# Reshaping a nanobody against a bacterial cytidyltransferase-like protein

The target was a bacterial protein containing a cytidyltransferase-like domain, and the sequence used may cover only one domain.

Target sequence: MAKALVFGTFDVLHEGHKFFLTKAKELADELIAVVALDEYVEMIKKKKPVEDQYQRMENVRKTGIANEVVLSDKEIGTYIIVKEKNPDVIAFGYDQSELAEDFINWIKDNNLNIKTAVIDPFHPEQYKSSLLSK

Starting nanobody: EVQLVESGGGLVQAGGSLRLFCAASGFTVSSSHIAWLRQAPGKRREWVALIRSDGYTNYADSVKDRFTISRDNAKNTVSLQMNSLKPEDTAIYFCARLTPFFILLWGQGTQVTVSS

Here is the predicted structure of the unmutated complex.
């Protein structure tokens, strides 16, 4: 059974998130969604997420797309969740290029057999909501 | 070769100042999120300061108003000015390129020791 893993904040879940999850699910038999911790989102963004990490997880679960929804590692850079879940493929959004680069280097450094994929955005020009909070 | 190299650490008396530098090669700091983290003996690594690619800065509460992160795009470096140093600031300081999930790249770290 092939497993796919994706990362996201998934704050105020919208059609773009659902498209991303759906396309990631198409890559494998099972999809695991990893949700960013409030602490790390707050560190990097100018403001707190609208919804806390547990609400963001529940919103992803309610889509019924992902087979499993988990929080990211408590200590940034440990890769524990990737090691524990042992996915066959990790899928990235087109706006996650830095994350993809890090993971490719990590795969090389650890001689792992994990594939990567980049998922194109859902009709970004059809979202007048490109003005929505991201 | 892609790397980050920290420098500027040392021994300083409480109340003193140090300036740390992080030199990047193989990528551009201006298009990256760069943070300083630190690890004191027996403690977890903790973030200290962040500068985002768009220039936004953020600080841990413990260092706010004492530390200033800045970027020199021409030299491809990030620096951390540390003022009013306390013994509690004693740690190995790491420069890192990061996302909310992963540290993309670490430096080797530079030791800062603050004596009373």
């Amino acid at each position: 059974m092939a497993k796919a893993l994706v990362f996201g904040t998934f704050d105020v879940l919208h059609e773009g998130h659902k498209f991303f999850l759906t396309k990631a699910k198409e890559l494998a038999d099972e999809l695991i969604a990893v949700v960013a911790l409030d602490e790390y989102v707050e560190m990097i963004k100018k403001k707190k997420p609208v919804e806390d990490q547990y609400q963001r997880m529940e919103n992803v679960r309610k889509t019924g797309i992902a087979n499993e929804v988990v929080l990211s590692d408590k200590e940034i850079g440990t890769y524990i969740i990737v090691k524990e879940k042992n996915p066959d493929v990790i899928a990235f959004g087109y706006d996650q290029s830095e994350l993809a680069e890090d993971f490719i280097n990590w795969i090389k450094d650890n001689n792992l057999n994990i594939k990567t994929a980049v998922i194109d955005p859902f009709h970004p020009e059809q979202y007048k909501s490109s003005l929505l909070s991201k | 070769e892609v790397q980050l190299v920290e420098s500027g650490g040392g021994l300083v008396q409480a109340g003193g100042s140090l300036r740390l530098f992080c030199a990047a090669s193989g990528f551009t700091v201006s298009s990256s999120h760069i943070a300083w983290l630190r690890q004191a003996p027996g403690k977890r690594r903790e973030w200290v300061a962040l500068i985002r690619s768009d220039g936004y800065t953020n600080y841990a509460d413990s260092v706010k108003d004492r530390f200033t992160i800045s970027r020199d795009n021409a030299k491809n470096t990030v620096s951390l000015q540390m003022n009013s140093l306390k013994p509690e600031d004693t740690a190995i300081y790491f420069c890192a390129r990061l996302t909310p999930f992963f540290i993309l790249l670490w430096g080797q770290g530079t030791q800062v020791t603050v004596s009373s």

Numbering runs sequentially along each chain, without an antibody scheme. The site on the target comprised a helix bearing Y40, V41, M43 and I44; a nonpolar patch formed by F7, G8, A36 and L99; a loop from S72 to Y79; and the acidic helical residues E98 and D102.

The nanobody began with CDR2 and framework W47 against the first helix, while CDR3 spanned the site, setting F101 on the nonpolar patch. All structures and binding effects described here were computed, and none was measured. Each candidate was built on the incumbent, the best design up to that point.

## CDR2 and the tip of CDR3

In the predictions, R52Y+Y56W+N58E+L104H appeared detrimental to binding. Binder R52 and N58 had hydrogen-bonded to the target backbone at I44 and M43, while Y56 and L104 had rested on target K46 and D102. The candidate could not be placed reliably. Disturbing those hydrogen bonds was a plausible cost, but no single mutation could be blamed.

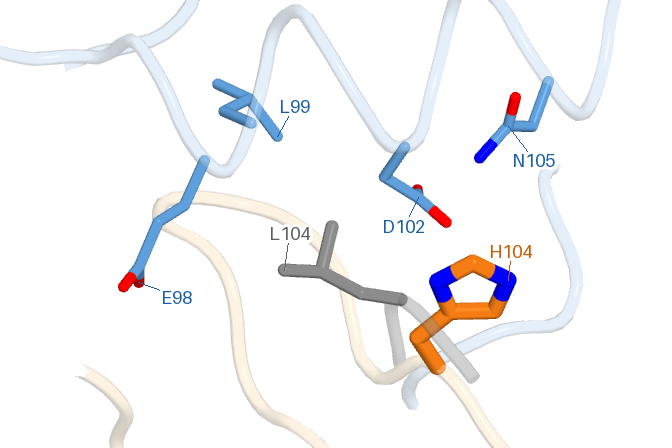
L104H laid onto the earlier pose near target E98, L99 and D102, with the old side chain gray, the new one orange and the target blue. Only one of the repeated predictions is pictured each time, with dashes for its possible hydrogen bonds; the discussion ignores those that don't recur across predictions.

My read on P100L+F102V was a probable gain in predicted affinity, and it became the incumbent. Proline had reached only target I44, whereas leucine also met A36, Y40 and V41. Valine at binder 102 kept target Y79 but gave up F7 and L99. Better coverage of the hydrophobic helix face may have outweighed that loss.

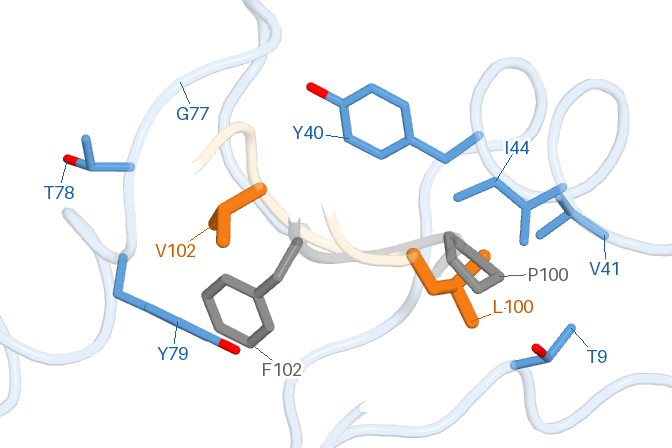
P100L+F102V with target Y40, V41, I44 and Y79.

The L50S+Y56E variant showed reduced binding in the model and had no dependable pose. Binder L50 had covered target M43 and I44, and Y56 had lain against target K46. Serine offers little nonpolar surface, and any attraction between glutamate and the lysine was apparently insufficient.

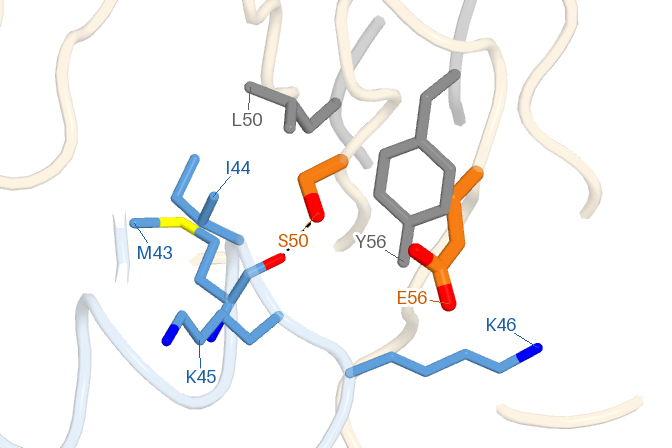
L50S+Y56E beside target M43, I44 and K46.

Relative to the incumbent, R52L weakened the predicted association. The arginine had only grazed target I44 and E98, yet replacing it left the pose uncertain. Those contacts hardly explained the loss, although a positive charge might suit this acidic target.

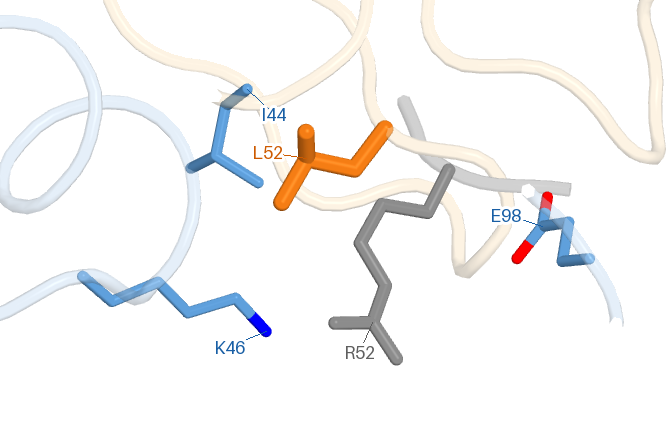
R52L near target I44, K46 and E98.

## The flanks of CDR3 and the target loop

L50W+S53Y+I103N+L104W appeared strongly detrimental to predicted binding, with no trustworthy pose. Binder S53 had hydrogen-bonded to target E98, and I103 had lain on target I76 and G77. Both leucines were already in contact, L50 with target M43 and I44, and L104 with target Y79, D102 and W106. Tryptophans may have crowded those surfaces.

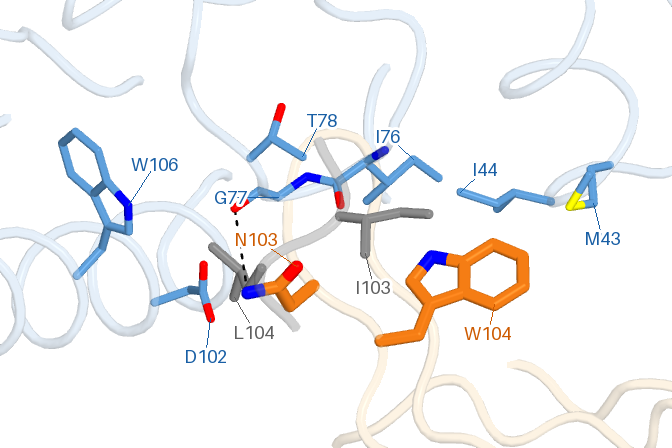
I103N and L104W with target I76, G77, D102 and W106.

I read Y56F+V102A+I103V+L104S as a likely gain in computed affinity, and all four mutations were carried forward. Binder F56 and A102 retained target K46 and Y79, respectively. V103 exchanged contacts with target I76 and G77 for a backbone hydrogen bond to T78. S104 replaced leucine's packing with a hydrogen bond to target D102. A hydroxyl suits a carboxylate, though its contribution was not isolated.

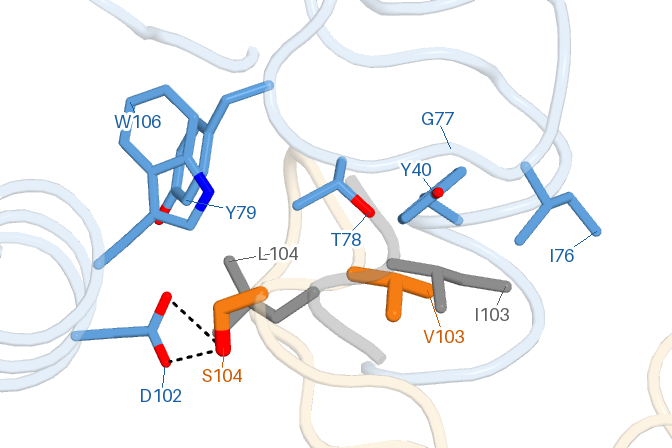
I103V and L104S with target T78, Y79 and D102.

## The nonpolar patch and the helix face

The N58W+F101V variant showed greatly reduced predicted binding. Tryptophan leaned on target M43 but lost asparagine's hydrogen bonds to the E42 and M43 backbone. Valine retained target F7 and L99 without reaching G8 or A36, and binder L100 lost target Y40. Either mutation could have been costly.

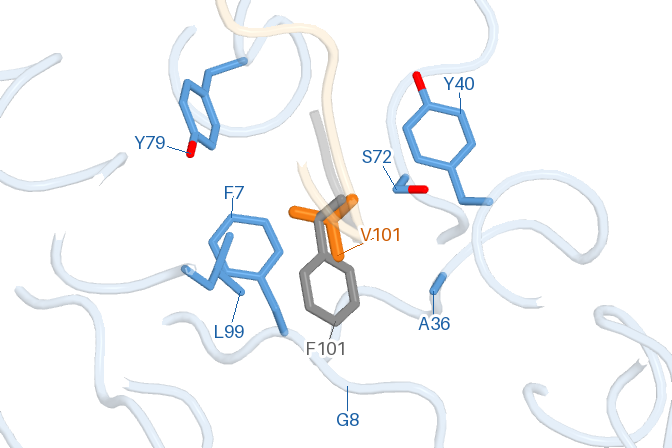
F101V among target F7, G8, A36 and L99.

Against the incumbent, L98S+L100P+A102F+S104L sharply weakened the modelled association, leaving no reliable pose. Three mutations restored starting residues, removing the leucine that spanned the target helix and the serine that bonded to target D102. The other, L98S, removed a nonpolar partner of target I44, possibly compounding the damage.

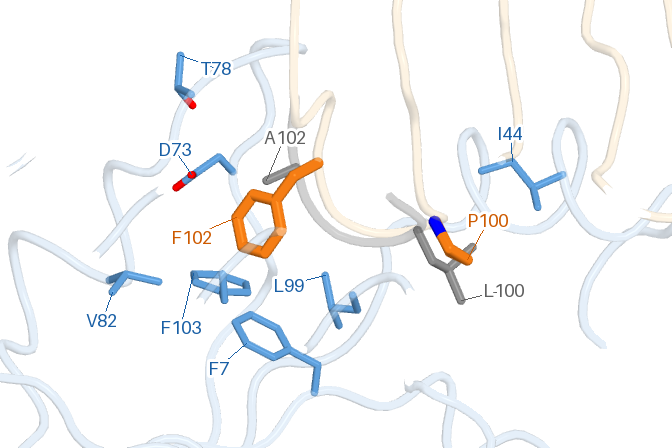
L100P and A102F with target F7, I44, T78 and L99.

L100K+A102L appeared highly detrimental to binding in the model. Lysine merely brushed target I44, where leucine had also covered A36, Y40 and V41. Binder L102 kept target Y79 and added F103, but binder F101 lost target F7. I suspected that a charge was unwelcome on the hydrophobic face, though the bulkier residue at 102 may also have interfered.

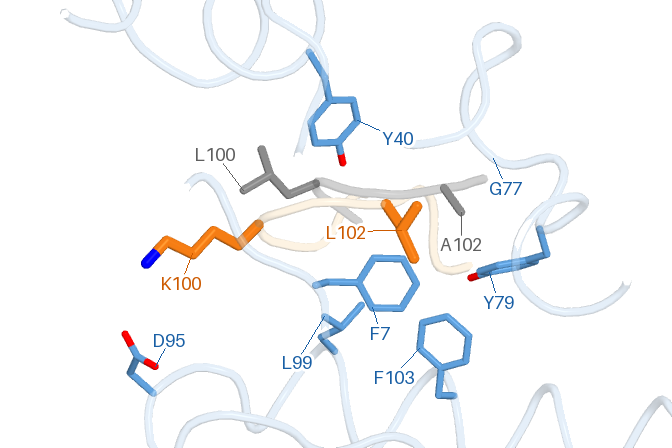
L100K+A102L near target F7, Y40, Y79 and F103.

My reading of L50M+L100D was a probable loss of predicted affinity. Methionine preserved the contacts with target M43 and I44. Aspartate abandoned leucine's packing and sat near the similarly charged target E98, making it the likelier culprit. New backbone hydrogen bonds from binder T99 and A102 to target Y40 evidently did not compensate.

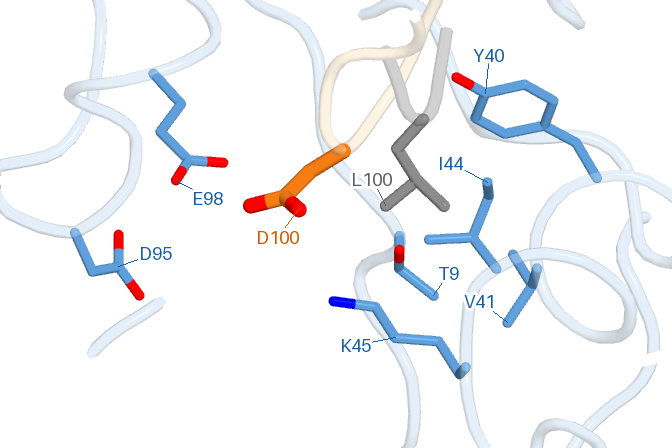
L100D with target Y40, V41, I44 and E98.

## The middle of CDR3 and its neighbours

The T99N variant showed greatly improved predicted binding and became the incumbent. Threonine had simply rested against target L99 and D102, whereas asparagine hydrogen-bonded to both Y79 and D102. An amide can donate and accept hydrogen bonds, and bridging these two parts of the site probably seated CDR3 better. Binder W47, N58 and L100 also gained packing on target I44, M43 and K45, respectively.

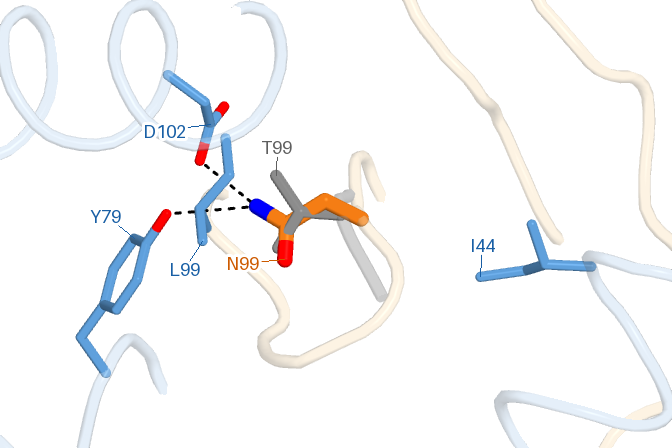
T99N with target Y79, L99 and D102.

Compared with that incumbent, F101L greatly weakened the computed association. Leucine held target F7 and L99 and gained a backbone hydrogen bond to Y40, but lost G8 and A36. Binder W47 also came off target Y40 and I44. Hydrophobicity alone seemed insufficient without the reach and flat face of the ring.

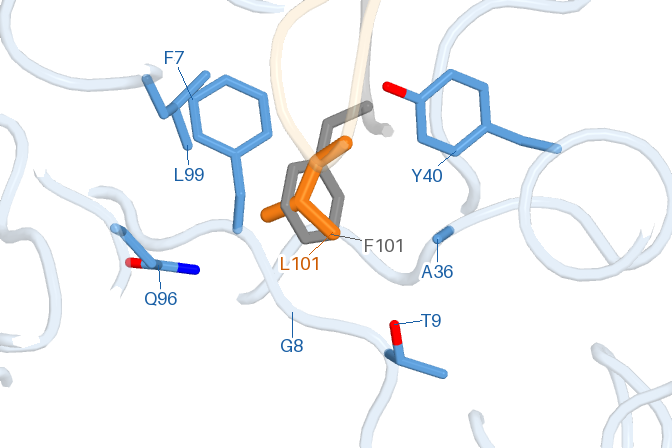
F101L among target F7, G8, A36, Y40 and L99.

H33D+R52K appeared inconsequential for predicted binding and was not retained. Binder H33, in CDR1, had only skimmed target I44 and E98, and aspartate found no steady partner. Lysine lost arginine's hydrogen bond to the target I44 backbone and most of its packing. Set beside R52L, this hinted that charge or polarity at binder 52 mattered more than that bond.

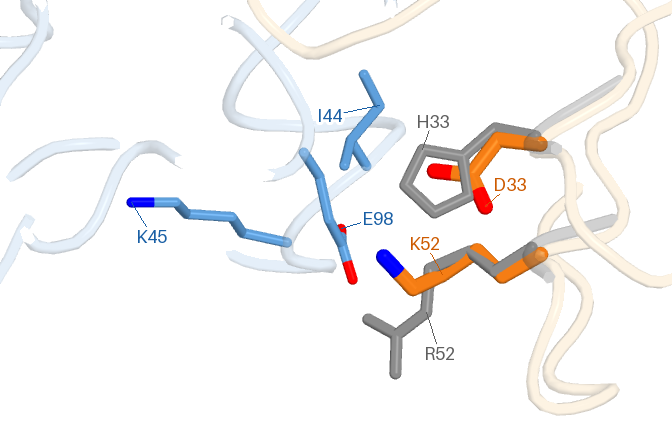
H33D+R52K near target I44, K45 and E98.

For L100I+S104Y, my read was a probable large loss in modelled affinity. Isoleucine kept target Y40, V41 and I44 but lost K45, and tyrosine still hydrogen-bonded to target D102. These local changes seemed too modest to explain the result. Binder W47 and N58 also lost packing on the helix, so altered branching or added bulk may have unsettled the wider fit.

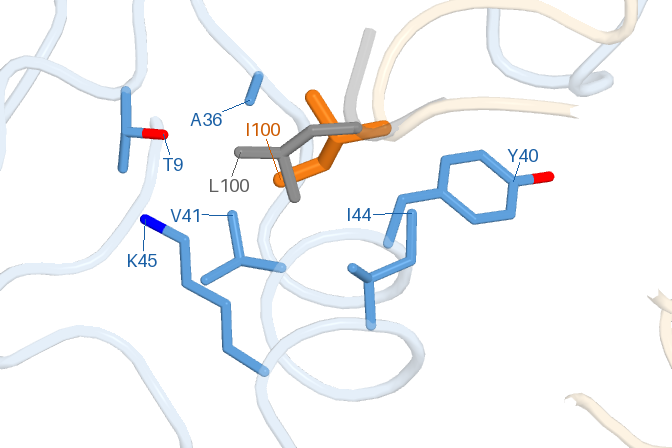
L100I against target Y40, V41, I44 and K45.

The F101V variant, now tried alone, showed much poorer predicted binding. Valine again touched target F7 and L99 while missing G8 and A36, and binder W47 and N58 lost helix contacts. The mutation thus did harm without N58W, supporting the idea that this patch needed the ring's reach.

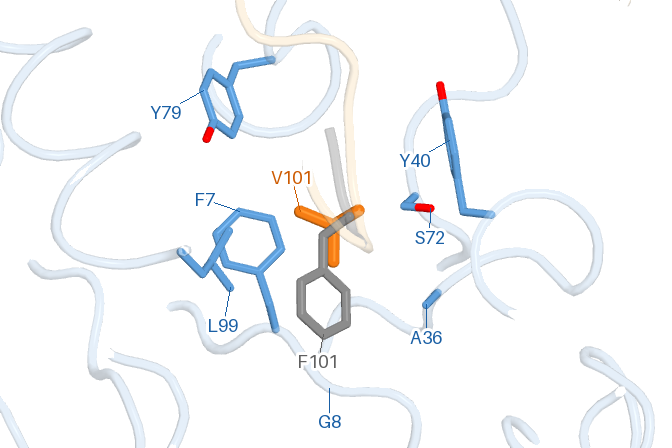
F101V with target F7, G8, A36 and L99.

Relative to the incumbent, L100Y+A102S greatly weakened the predicted association. Tyrosine kept target V41, I44 and K45 but lost Y40. Serine stayed on target Y79 and added hydrogen bonds to the G77 and Y79 backbone, while binder V103 switched its backbone pairing from target Y79 to G77. The extra bonds may have come at the price of a poorer loop alignment.

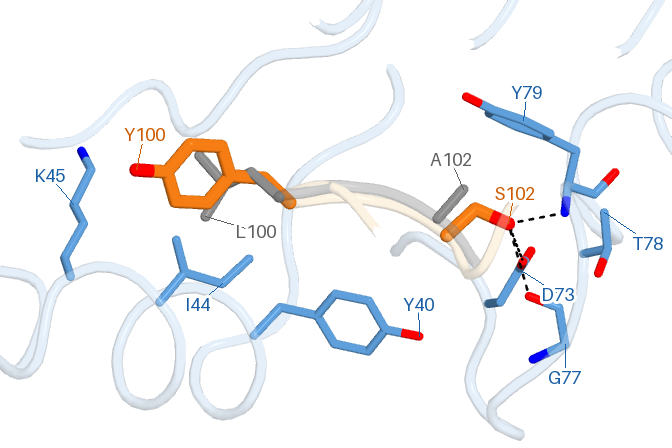
L100Y+A102S with target Y40, I44, G77 and Y79.

## The end of CDR3 and the rim

S53D+A102S+V103Y+L105F appeared severely detrimental to computed binding, and the pose shifted. Binder D53 had no steady contact, S102 moved from target Y79 to D102, and F105 met target E98. Y103 leaned on target I76 in place of the backbone bond to Y79. Binder W47 lost target Y40, M43 and I44, suggesting that the new contacts poorly replaced the old.

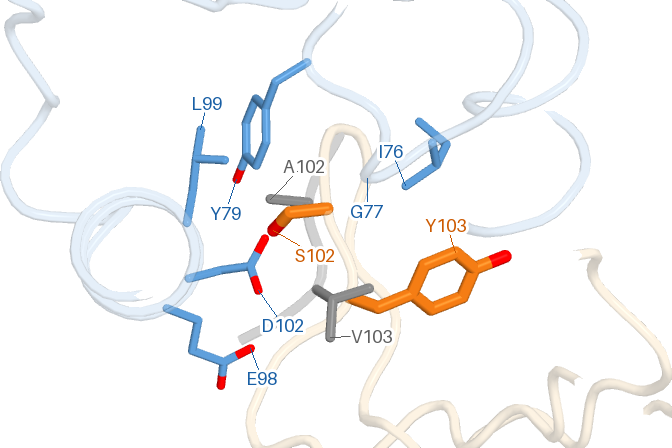
A102S and V103Y near target I76, Y79 and D102, with the old binder laid onto the new pose.

I read L105I as a probable loss in predicted affinity. Leucine had scarcely reached target T78, and isoleucine made no consistent contact, so the local change explained little. Binder W47 and N58 again lost helix packing, perhaps through an indirect effect on how the nanobody sat.

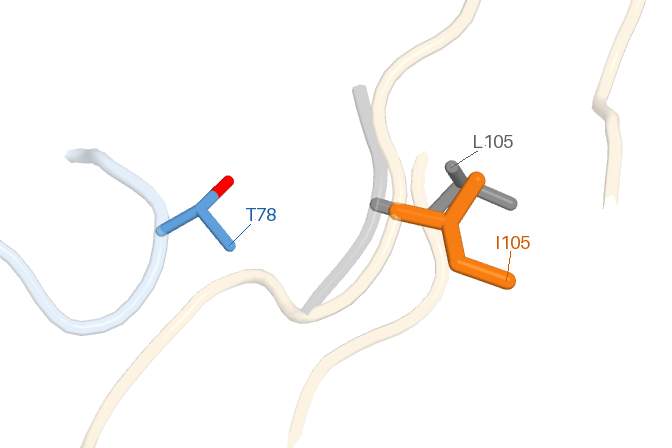
L105I beside target T78.

## The whole interface

The best design was the incumbent established by T99N. It carried Y56F+T99N+P100L+F102A+I103V+L104S, had a confidently modelled interface and was predicted to bind far better than the starting nanobody.

Final sequence: EVQLVESGGGLVQAGGSLRLFCAASGFTVSSSHIAWLRQAPGKRREWVALIRSDGFTNYADSVKDRFTISRDNAKNTVSLQMNSLKPEDTAIYFCARLNLFAVSLWGQGTQVTVSS

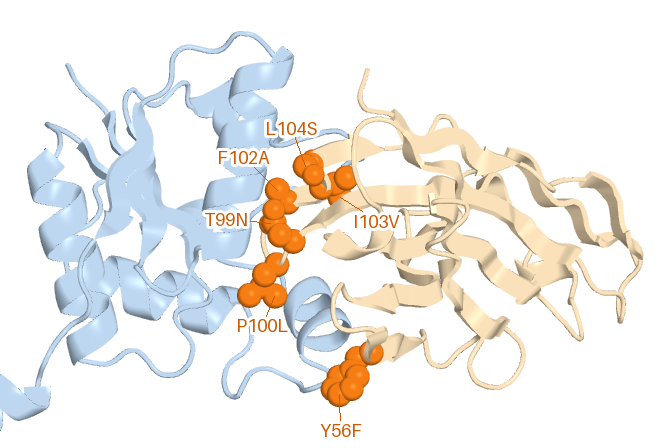
The final complex, with the target pale blue, the binder pale orange and side chains differing from the start as orange spheres.

The predictions favored a hydrophobic CDR3 tip of a particular shape: binder F101 over target F7, G8, A36 and L99, and binder L100 along target Y40, V41 and I44. Around it they favored compact residues, with N99 bridging target Y79 and D102, S104 bonding to target D102, A102 touching target Y79, and V103 pairing with that tyrosine's backbone. The evidence was cleanest for N99 and F101, since the others changed only in combinations.

Outside CDR3, the favored design kept nonpolar W47 and L50 on target M43 and I44, the N58 amide on the backbone of that helix, and a positive residue at binder 52. Framework R45 formed a salt bridge with target E39, and R97, at the base of CDR3, formed another with target D102.

The predictions argued against smaller aliphatic residues at binder 101, leucine at 52 and isoleucine at 105. More tentatively, they disfavored charge or a different shape at 100 and bulky residues at 102 to 104. Extra hydrogen bonds did not rescue candidates that gave up packing on the helix face or the nonpolar patch.